# A nanobody against AtoC, edit by edit

The starting design is a 122-residue nanobody that sits against a largely helical face of the acetoacetate metabolism regulatory protein AtoC, from Euryarchaeota.

Target sequence: MLKLLVVEDEVELLELYDLILSKDYIVFTTESGREAIEIFDRENPEVLIVDIRLPDVSGVEVTKHAKSKNPNVAVIGVSAYRERFKEALDAGAATVIQKPFLVKQIHKVIQDVLQNKQ

Starting nanobody: DVQLVESGGGLVQPGGSLRLSCAASGRISSNSLLGWFRQAPGKEREFIGAIFLSSGNTYYALSEKGRFTISRDNSKNTLYLQMNSLRPEDTAVYYCAALPPARGGGGGTIYWGQGTLVTVSS

A model of the two together, with the target as the first chain:
Amino acid sequence: MLKLLVVEDEVELLELYDLILSKDYIVFTTESGREAIEIFDRENPEVLIVDIRLPDVSGVEVTKHAKSKNPNVAVIGVSAYRERFKEALDAGAATVIQKPFLVKQIHKVIQDVLQNKQ
Amino acid sequence: DVQLVESGGGLVQPGGSLRLSCAASGRISSNSLLGWFRQAPGKEREFIGAIFLSSGNTYYALSEKGRFTISRDNSKNTLYLQMNSLRPEDTAVYYCAALPPARGGGGGTIYWGQGTLVTVSS
């Protein structure tokens, strides 16, 4: 099963994403951008789902780190604010989706980015 | 270990209502997330909604908003799904799920019920 890393500072949303994704993937979760970098380096996930706004290390910085370590990682940015989409894409995200997202939407997005993984 | 048993499924006409129950046995942490999923024939299992035991907050799949309501009876350790305005496309096996809080930064194990069939047909 593919490894996902999900980074979301709101604990209930993070646990919700874990519930909806763990049926199909090996899911790692964290509330912290700093811990996300540590987990990424240790586990080498194929997909990173990262909230752009994080209280410590921003999702933009997590994305840049992930792409520098593994250019083939598929990064999906998540934001409540459409005006933040460009900075995530510029950092190397394959796509960005608006919060909140649902099982149907996220599963399709993951499959799409893996098909187009470069 | 947690065991989940769904009940209340059956045949109902379009526009009708059903209330599904999920009886949970074993110790369920007050930090657990409980949810409902469904799987129509030939389709992937899809998320319906969930309730956090600690806060009582609920989250729903967007497509089901307003027709389905999740609730819990703490005294009976039972999760409910109230389904209204049922349509033929709601025909599926409905599953209850429990996600205990993960220890550390890793994901948890999901416990699944065996499912209860709901058929919406005239």

Numbering runs sequentially along each chain, without an antibody scheme, and residues belong to the nanobody unless marked as the target's. All structures and changes in binding here come from computation, not measurement.

L33, F37, L99 and I110 gather around target L19, while F47 lies against target L16, I20 and V103. In CDR2, F52 meets target E12 and E15, S55 and N57 hydrogen-bond to target E12, and Y59 rests on target L16. Framework residues R45 and W112 contact target K23, and G105 in CDR3 forms a backbone hydrogen bond with target T29.

Each round is compared with the baseline, the best design up to that point.

## Round 1: G107R

Is G107R a help, a hindrance, or neither for binding the target? A help, by prediction. Glycine at this CDR3 position only grazes target D18 and V27, whereas arginine lies against I26 and F28 on a target strand. Its long side chain probably contributes by covering that nonpolar surface, since no salt bridge appears. G107R enters the baseline.

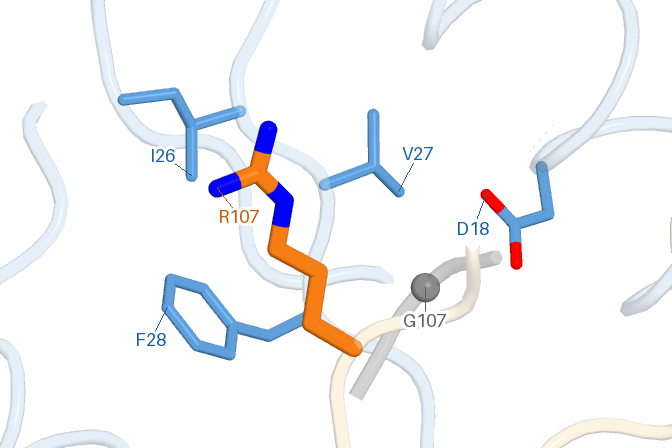
G107R beside target D18, I26, V27 and F28, with the old side chain in gray, the new one in orange and target residues in blue. These views use one predicted model apiece and draw its polar contacts as dashes; only those that persist from model to model count as bonds in the text.

## Round 2: G35A+G108A

Is the nanobody a worse binder than the baseline after G35A+G108A? Yes, it is predicted to bind worse. Position 35 in CDR1 just brushes target L19 either way, and position 108 in CDR3 loses its faint contact with target D18. R45 also loses a backbone hydrogen bond to target K23, and I110 leaves target S22. The added methyl groups may crowd the interface or restrict the backbone, though neither edit is isolated. Both glycines stay.

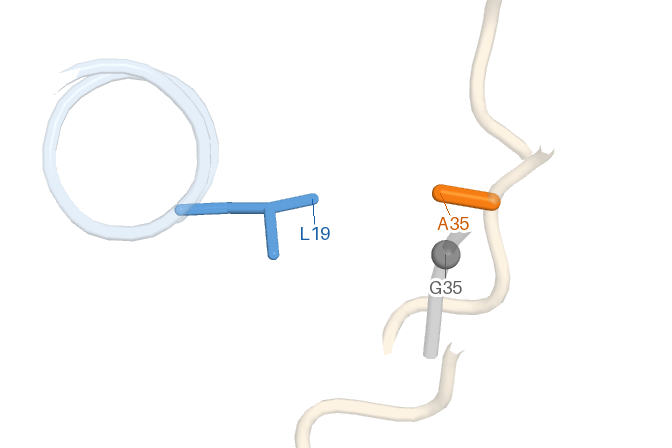
G35A beside target L19.

## Round 3: Y59R

Relative to the baseline, would Y59R be expected to raise or lower binding? Lower it, most likely. This CDR2 position trades nonpolar contact with target L16 and V103 for salt bridges to target E10 and E12, and the nanobody shifts. Other contacts form, including a salt bridge from R107 to target E15, but L33 and F37 come off target L19. The new charge pairs seem a poor exchange for that central packing, and Y59 stays.

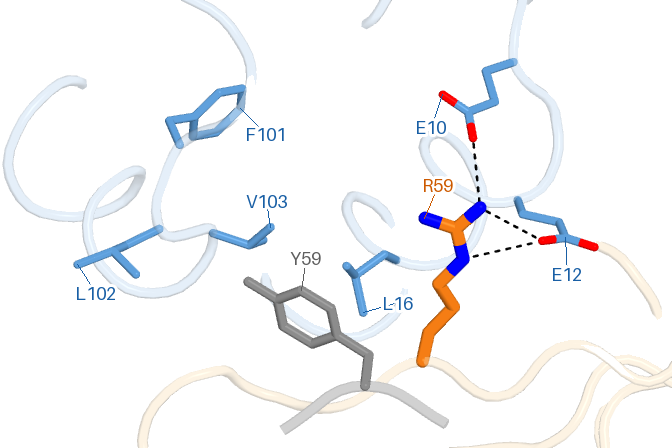
Y59R among target E10, E12, L16 and V103.

## Round 4: S32A+I110H

Is the S32A+I110H variant a poorer binder than the baseline? No, it is modelled as an equivalent one. Position 32 in CDR1 has no lasting target contact before or after. In CDR3, histidine keeps isoleucine's contacts with target L19 and S22 and adds hydrogen bonds to target D18 and S22. G106 gains a backbone hydrogen bond with target T29, while R45 loses one to target K23. Gains and losses may cancel, and the pair is not kept.

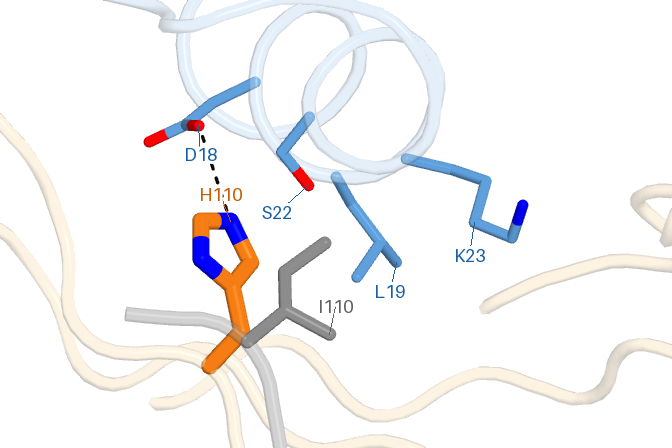
I110H beside target D18, L19, S22 and K23.

## Round 5: F52K+S55R

Would F52K+S55R hurt how the nanobody sticks to the target? Yes, it is predicted to hurt badly. In the baseline, F52 rests against target E12 and S55 hydrogen-bonds to it. Positive charges might seem to suit that glutamate, but the variant cannot be placed reliably on the target, so its contacts are unknown. Two long, flexible side chains may spoil the fit of CDR2. Neither edit is kept.

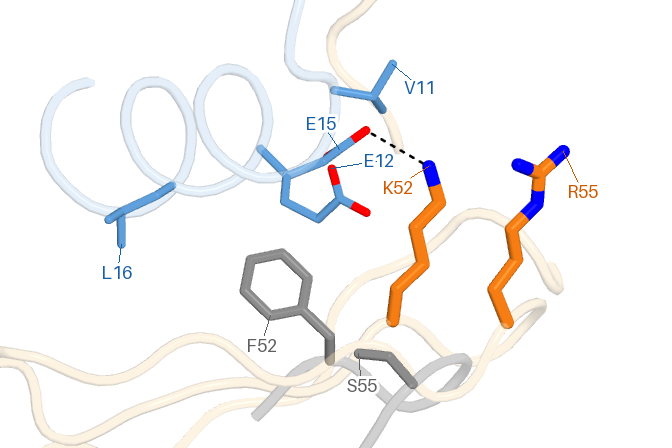
F52K+S55R with target V11, E12, E15 and L16.

## Round 6: I110H

Would the I110H variant outcompete the baseline for the target? No, the prediction is that it would lose. Histidine still touches target L19 and S22 and adds a hydrogen bond to target D18, while F37 reaches target I20. These contacts do not explain the decline. The comparison with round 4 suggests that S32A offsets a cost of histidine there. The baseline is unchanged.

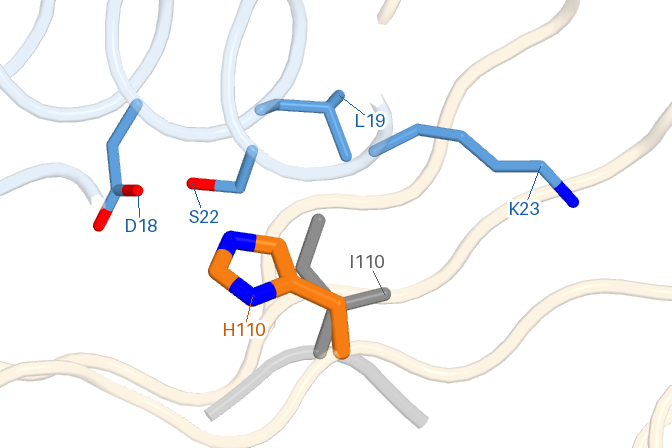
I110H with target D18, L19, S22 and K23.

## Round 7: L33I+I110H

What is the verdict on L33I+I110H: help, hindrance or neither? A predicted hindrance. In CDR1, leucine touches target E15 and L19, but isoleucine, which branches closer to the backbone, reaches only the glutamate. H110 retains contact with target L19 and S22. A backbone hydrogen bond forms between G105 and target T29, and one between R45 and target K23 disappears. Since I110H alone also loses, L33I cannot be singled out. The pair is dropped.

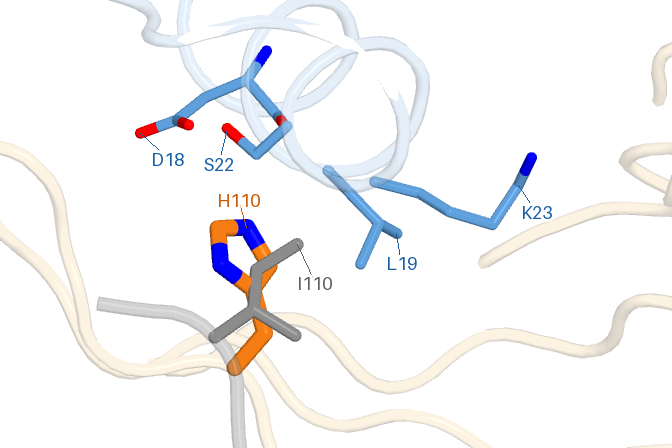
The I110H edit near target D18, L19, S22 and K23.

## Round 8: G104K+I110N

Does G104K+I110N leave a worse binder than the baseline? Yes, computed binding is worse. Lysine at CDR3 position 104 only skims target T29 and E35, where glycine skims the latter. Asparagine loosens the contact that I110 makes with target L19 and S22. That lost packing may outweigh a new salt bridge between R103 and target D18, although this round cannot separate the edits. Neither is adopted.

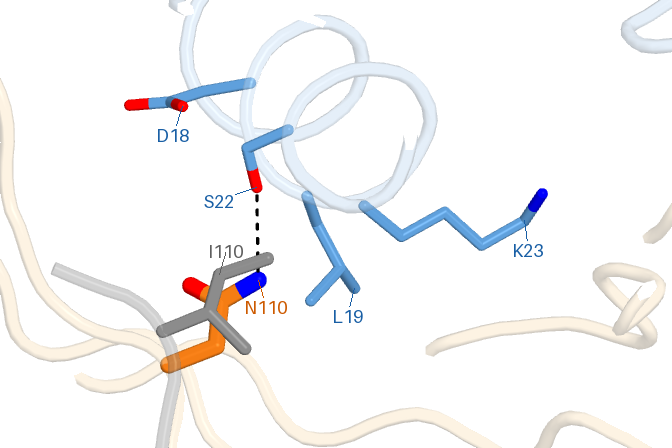
I110N beside target D18, L19, S22 and K23.

## Round 9: S32A+P100I

Should S32A+P100I be expected to raise or lower binding relative to the baseline? Raise it, most likely. Neither position 32 in CDR1 nor position 100 in CDR3 holds a stable target contact, before or after. However, P101 now meets target E15, and G106 forms a backbone hydrogen bond with target T29. The effect looks indirect, perhaps through the way the loops settle, and the credit belongs to the pair. Both edits join G107R in the baseline.

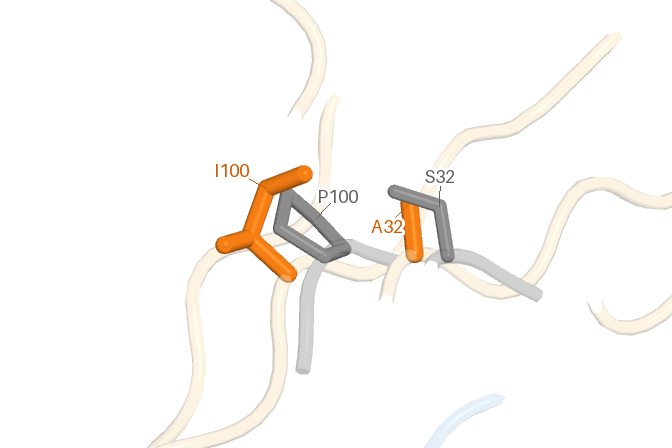
S32A+P100I, with no target residue near enough to be drawn.

## Round 10: G104K

Is the G104K variant a poorer binder than the baseline? No, the two are predicted to be equivalent. Lysine, like glycine, makes only glancing contact with target E35. An opposite charge nearby apparently adds little when no salt bridge forms. G104 stays.

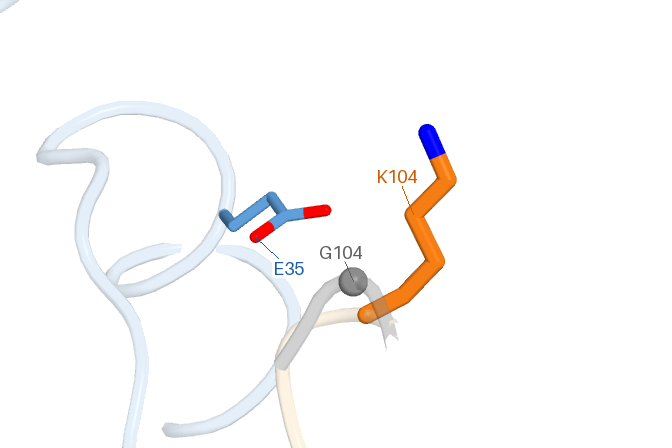
G104K beside target E35.

## Round 11: Y59A

Would Y59A weaken the nanobody's hold on the target? No, it is expected to have no real effect. Alanine still contacts target L16, as tyrosine does. The ring therefore seems dispensable on this baseline, which suggests that the loss in round 3 owes more to adding arginine than to removing tyrosine. The baseline keeps Y59.

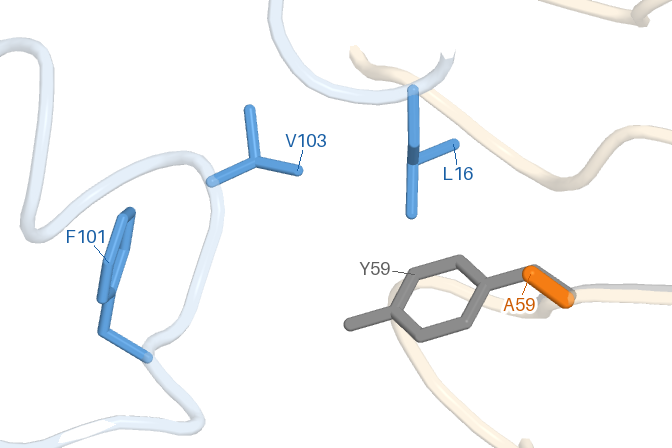
Y59A with target L16, F101 and V103.

## Round 12: A97M

Would the A97M variant beat the baseline in a contest for the target? No, it is predicted to lose by a wide margin. A97, at the base of CDR3, lightly touches target L19, and with methionine no dependable binding arrangement emerges. A plausible reading is that the larger side chain takes up room needed by that target leucine. Alanine stays.

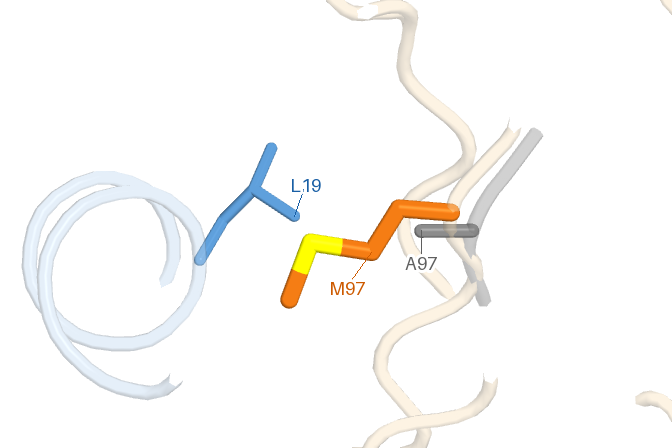
A97M beside target L19.

## Round 13: A50F

Does A50F count as a help, a hindrance, or neither? A large hindrance, as modelled. A50 in CDR2 is also just within reach of target L19. With phenylalanine, the nanobody's placement is too uncertain to describe contacts. Crowding is again a likely cause: a light contact need not mean there is space for a ring. The edit is dropped.

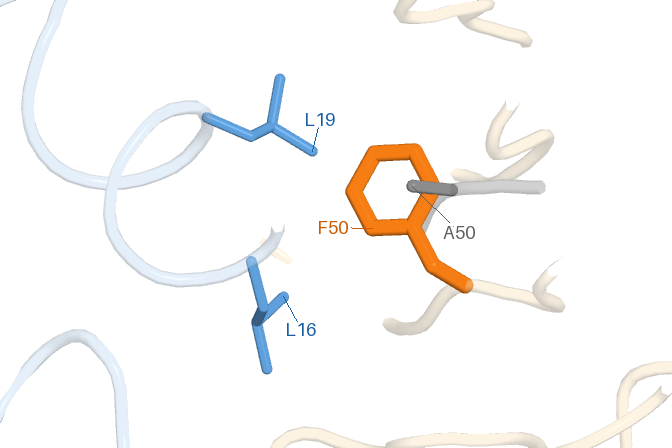
A50F beside target L16 and L19.

## Round 14: F52N

Is the nanobody worse than the baseline after F52N? Yes, it is predicted to bind far worse. Phenylalanine lies against target E12, while asparagine touches and hydrogen-bonds to both target E10 and E12, but with the nanobody in a different pose. The ring may help seat CDR2 in a way that extra polar contacts cannot replace. F52 stays.

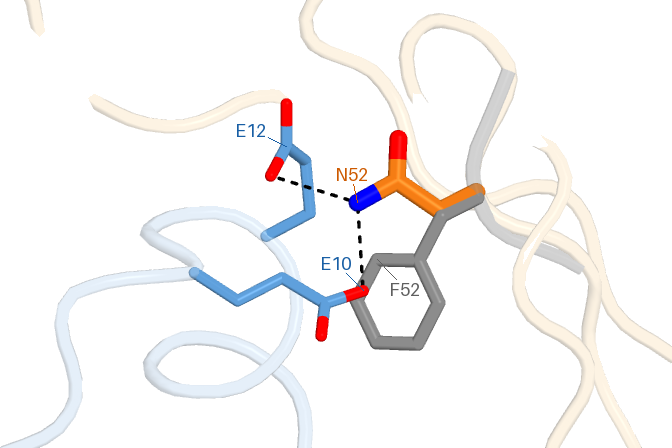
F52N with target E10 and E12, the old binder laid onto the new pose.

## Round 15: I110H

Against the present baseline, would I110H be expected to raise or lower binding? Raise it, most likely. Position 110 exchanges contact with target L19 for a hydrogen bond to target D18 and contact with target S22, and F37 gains target I20.

Histidine plausibly suits the polar aspartate and serine, yet similar contacts accompany a loss in round 6. The two backgrounds differ only by S32A+P100I, so the value of histidine appears to depend on the surrounding loops. I110H is carried forward.

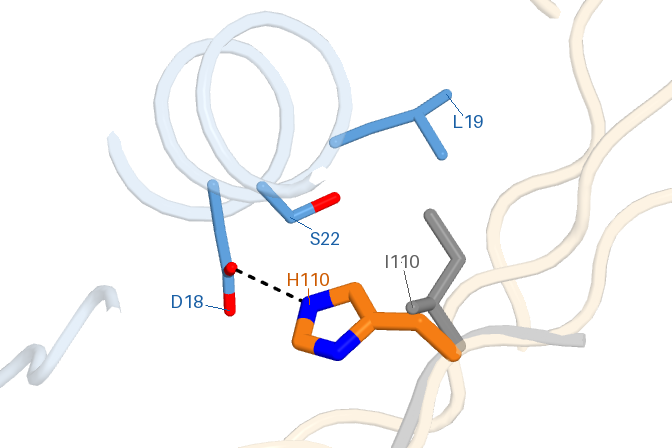
I110H beside target D18, L19 and S22.

## Round 16: T109E

Does T109E make a poorer binder than the baseline? No, an equivalent one by prediction. Neither threonine nor glutamate at this CDR3 position engages the target consistently, which probably explains why the added charge matters so little. T109 stays.

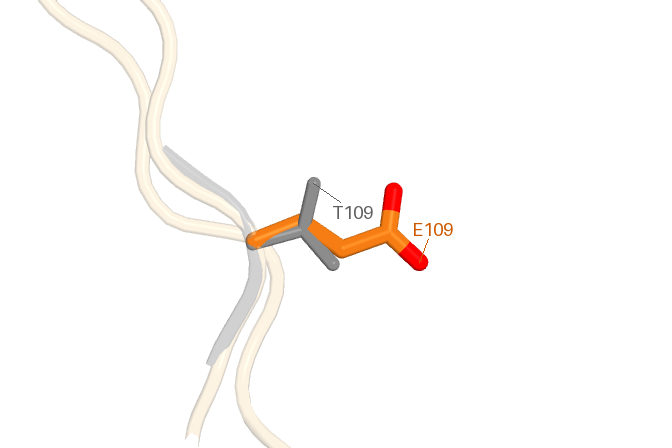
T109E, with no target residue close enough to show.

## Round 17: R107G

Would R107G hurt the nanobody's grip on the target? Yes, it is predicted to hurt. Returning to glycine removes the contacts with target I26 and F28. Hydrogen bonds form from G107, G108 and H110 to target V27, D18 and S22 respectively, but G105 and G106 lose theirs to target E35 and T29. As in round 1, a side chain covering the strand appears to be the better arrangement. R107 stays.

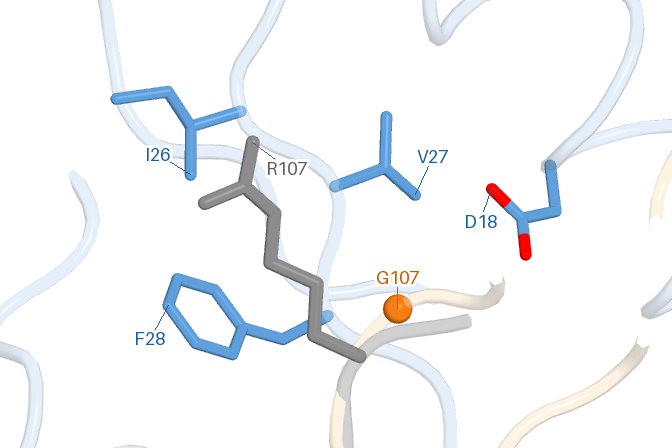
R107G with target D18, I26, V27 and F28.

## Round 18: F52L+R107M

Would the F52L+R107M variant outcompete the baseline? No, it is expected to lose heavily. Leucine at 52 keeps target E12 but gives up target L16, and methionine at 107 keeps target F28 but gives up target I26. Y59 gains a hydrogen bond to target E12. Both replacements are hydrophobic, yet each seems to cover less of its site. Their shares of the loss are unknown, and neither is kept.

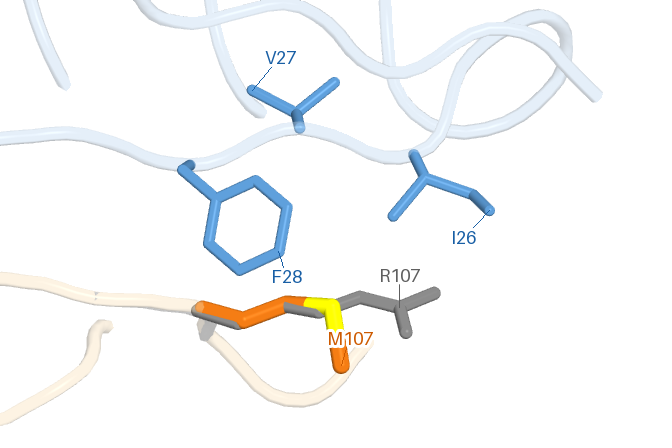
R107M beside target I26, V27 and F28.

## Round 19: H110N

What is the verdict on H110N: a help, a hindrance, or neither? Neither, really, in the prediction. Asparagine stays against target S22 and hydrogen-bonds to its backbone, replacing histidine's bond to target D18. G105 loses its hydrogen bond to target E35. One polar contact seems able to stand in for another here, unlike the loose fit of asparagine in the different background of round 8. H110 stays.

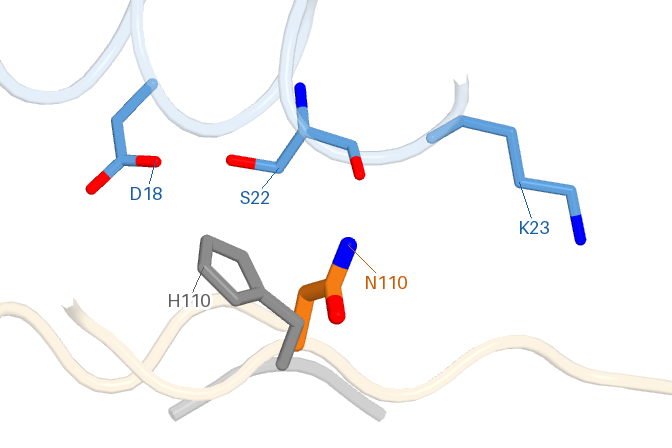
H110N beside target D18, S22 and K23.

## The resulting design

The best design is the one from round 15, carrying S32A+P100I+G107R+I110H. It is predicted to bind far better than the start, and its interface is modelled with confidence.

Final sequence: DVQLVESGGGLVQPGGSLRLSCAASGRISSNALLGWFRQAPGKEREFIGAIFLSSGNTYYALSEKGRFTISRDNSKNTLYLQMNSLRPEDTAVYYCAALIPARGGGRGTHYWGQGTLVTVSS

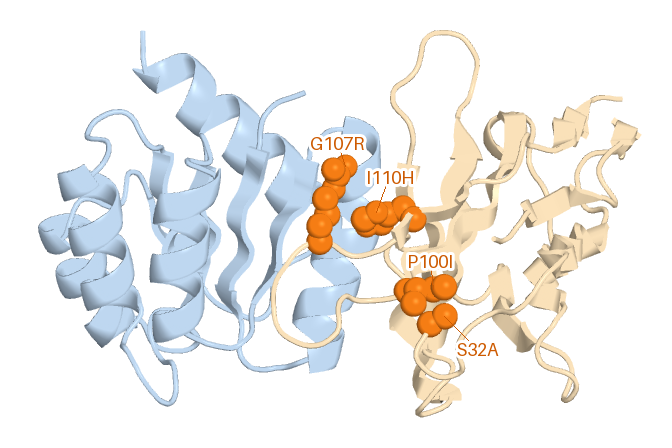
The whole final complex, with the target in pale blue, the nanobody in pale orange and side chains that differ from the start as orange spheres.

## What this target wants from a binder

The predictions favor a hydrophobic center, with L33, F37, F47 and L99 covering target L16, L19 and I20. They favor small residues beside it at 50 and 97, and possibly at 35. In CDR2 they favor phenylalanine at 52, against target E12 and L16, with S55 and N57 supplying hydrogen bonds to that glutamate. Position 59 tolerates tyrosine or alanine. On the framework side, R45 and W112 meet target K23, and R45 pairs with target D24, though neither is varied here.

In CDR3, the preferred arrangement lays arginine at 107 across target I26 and F28, while the backbones of G105 and G106 hydrogen-bond to target E35 and T29. A32 and I100 help as a pair without steady target contact. With them in place, a polar histidine or asparagine suits position 110 beside target S22.

The predictions argue against bulk at 50 or 97, against replacing the ring at 52, and against adding positive charge to CDR2 simply because target glutamates lie nearby. Extra hydrogen bonds and salt bridges bring no predicted benefit in the variants where the nanobody moves from its seat.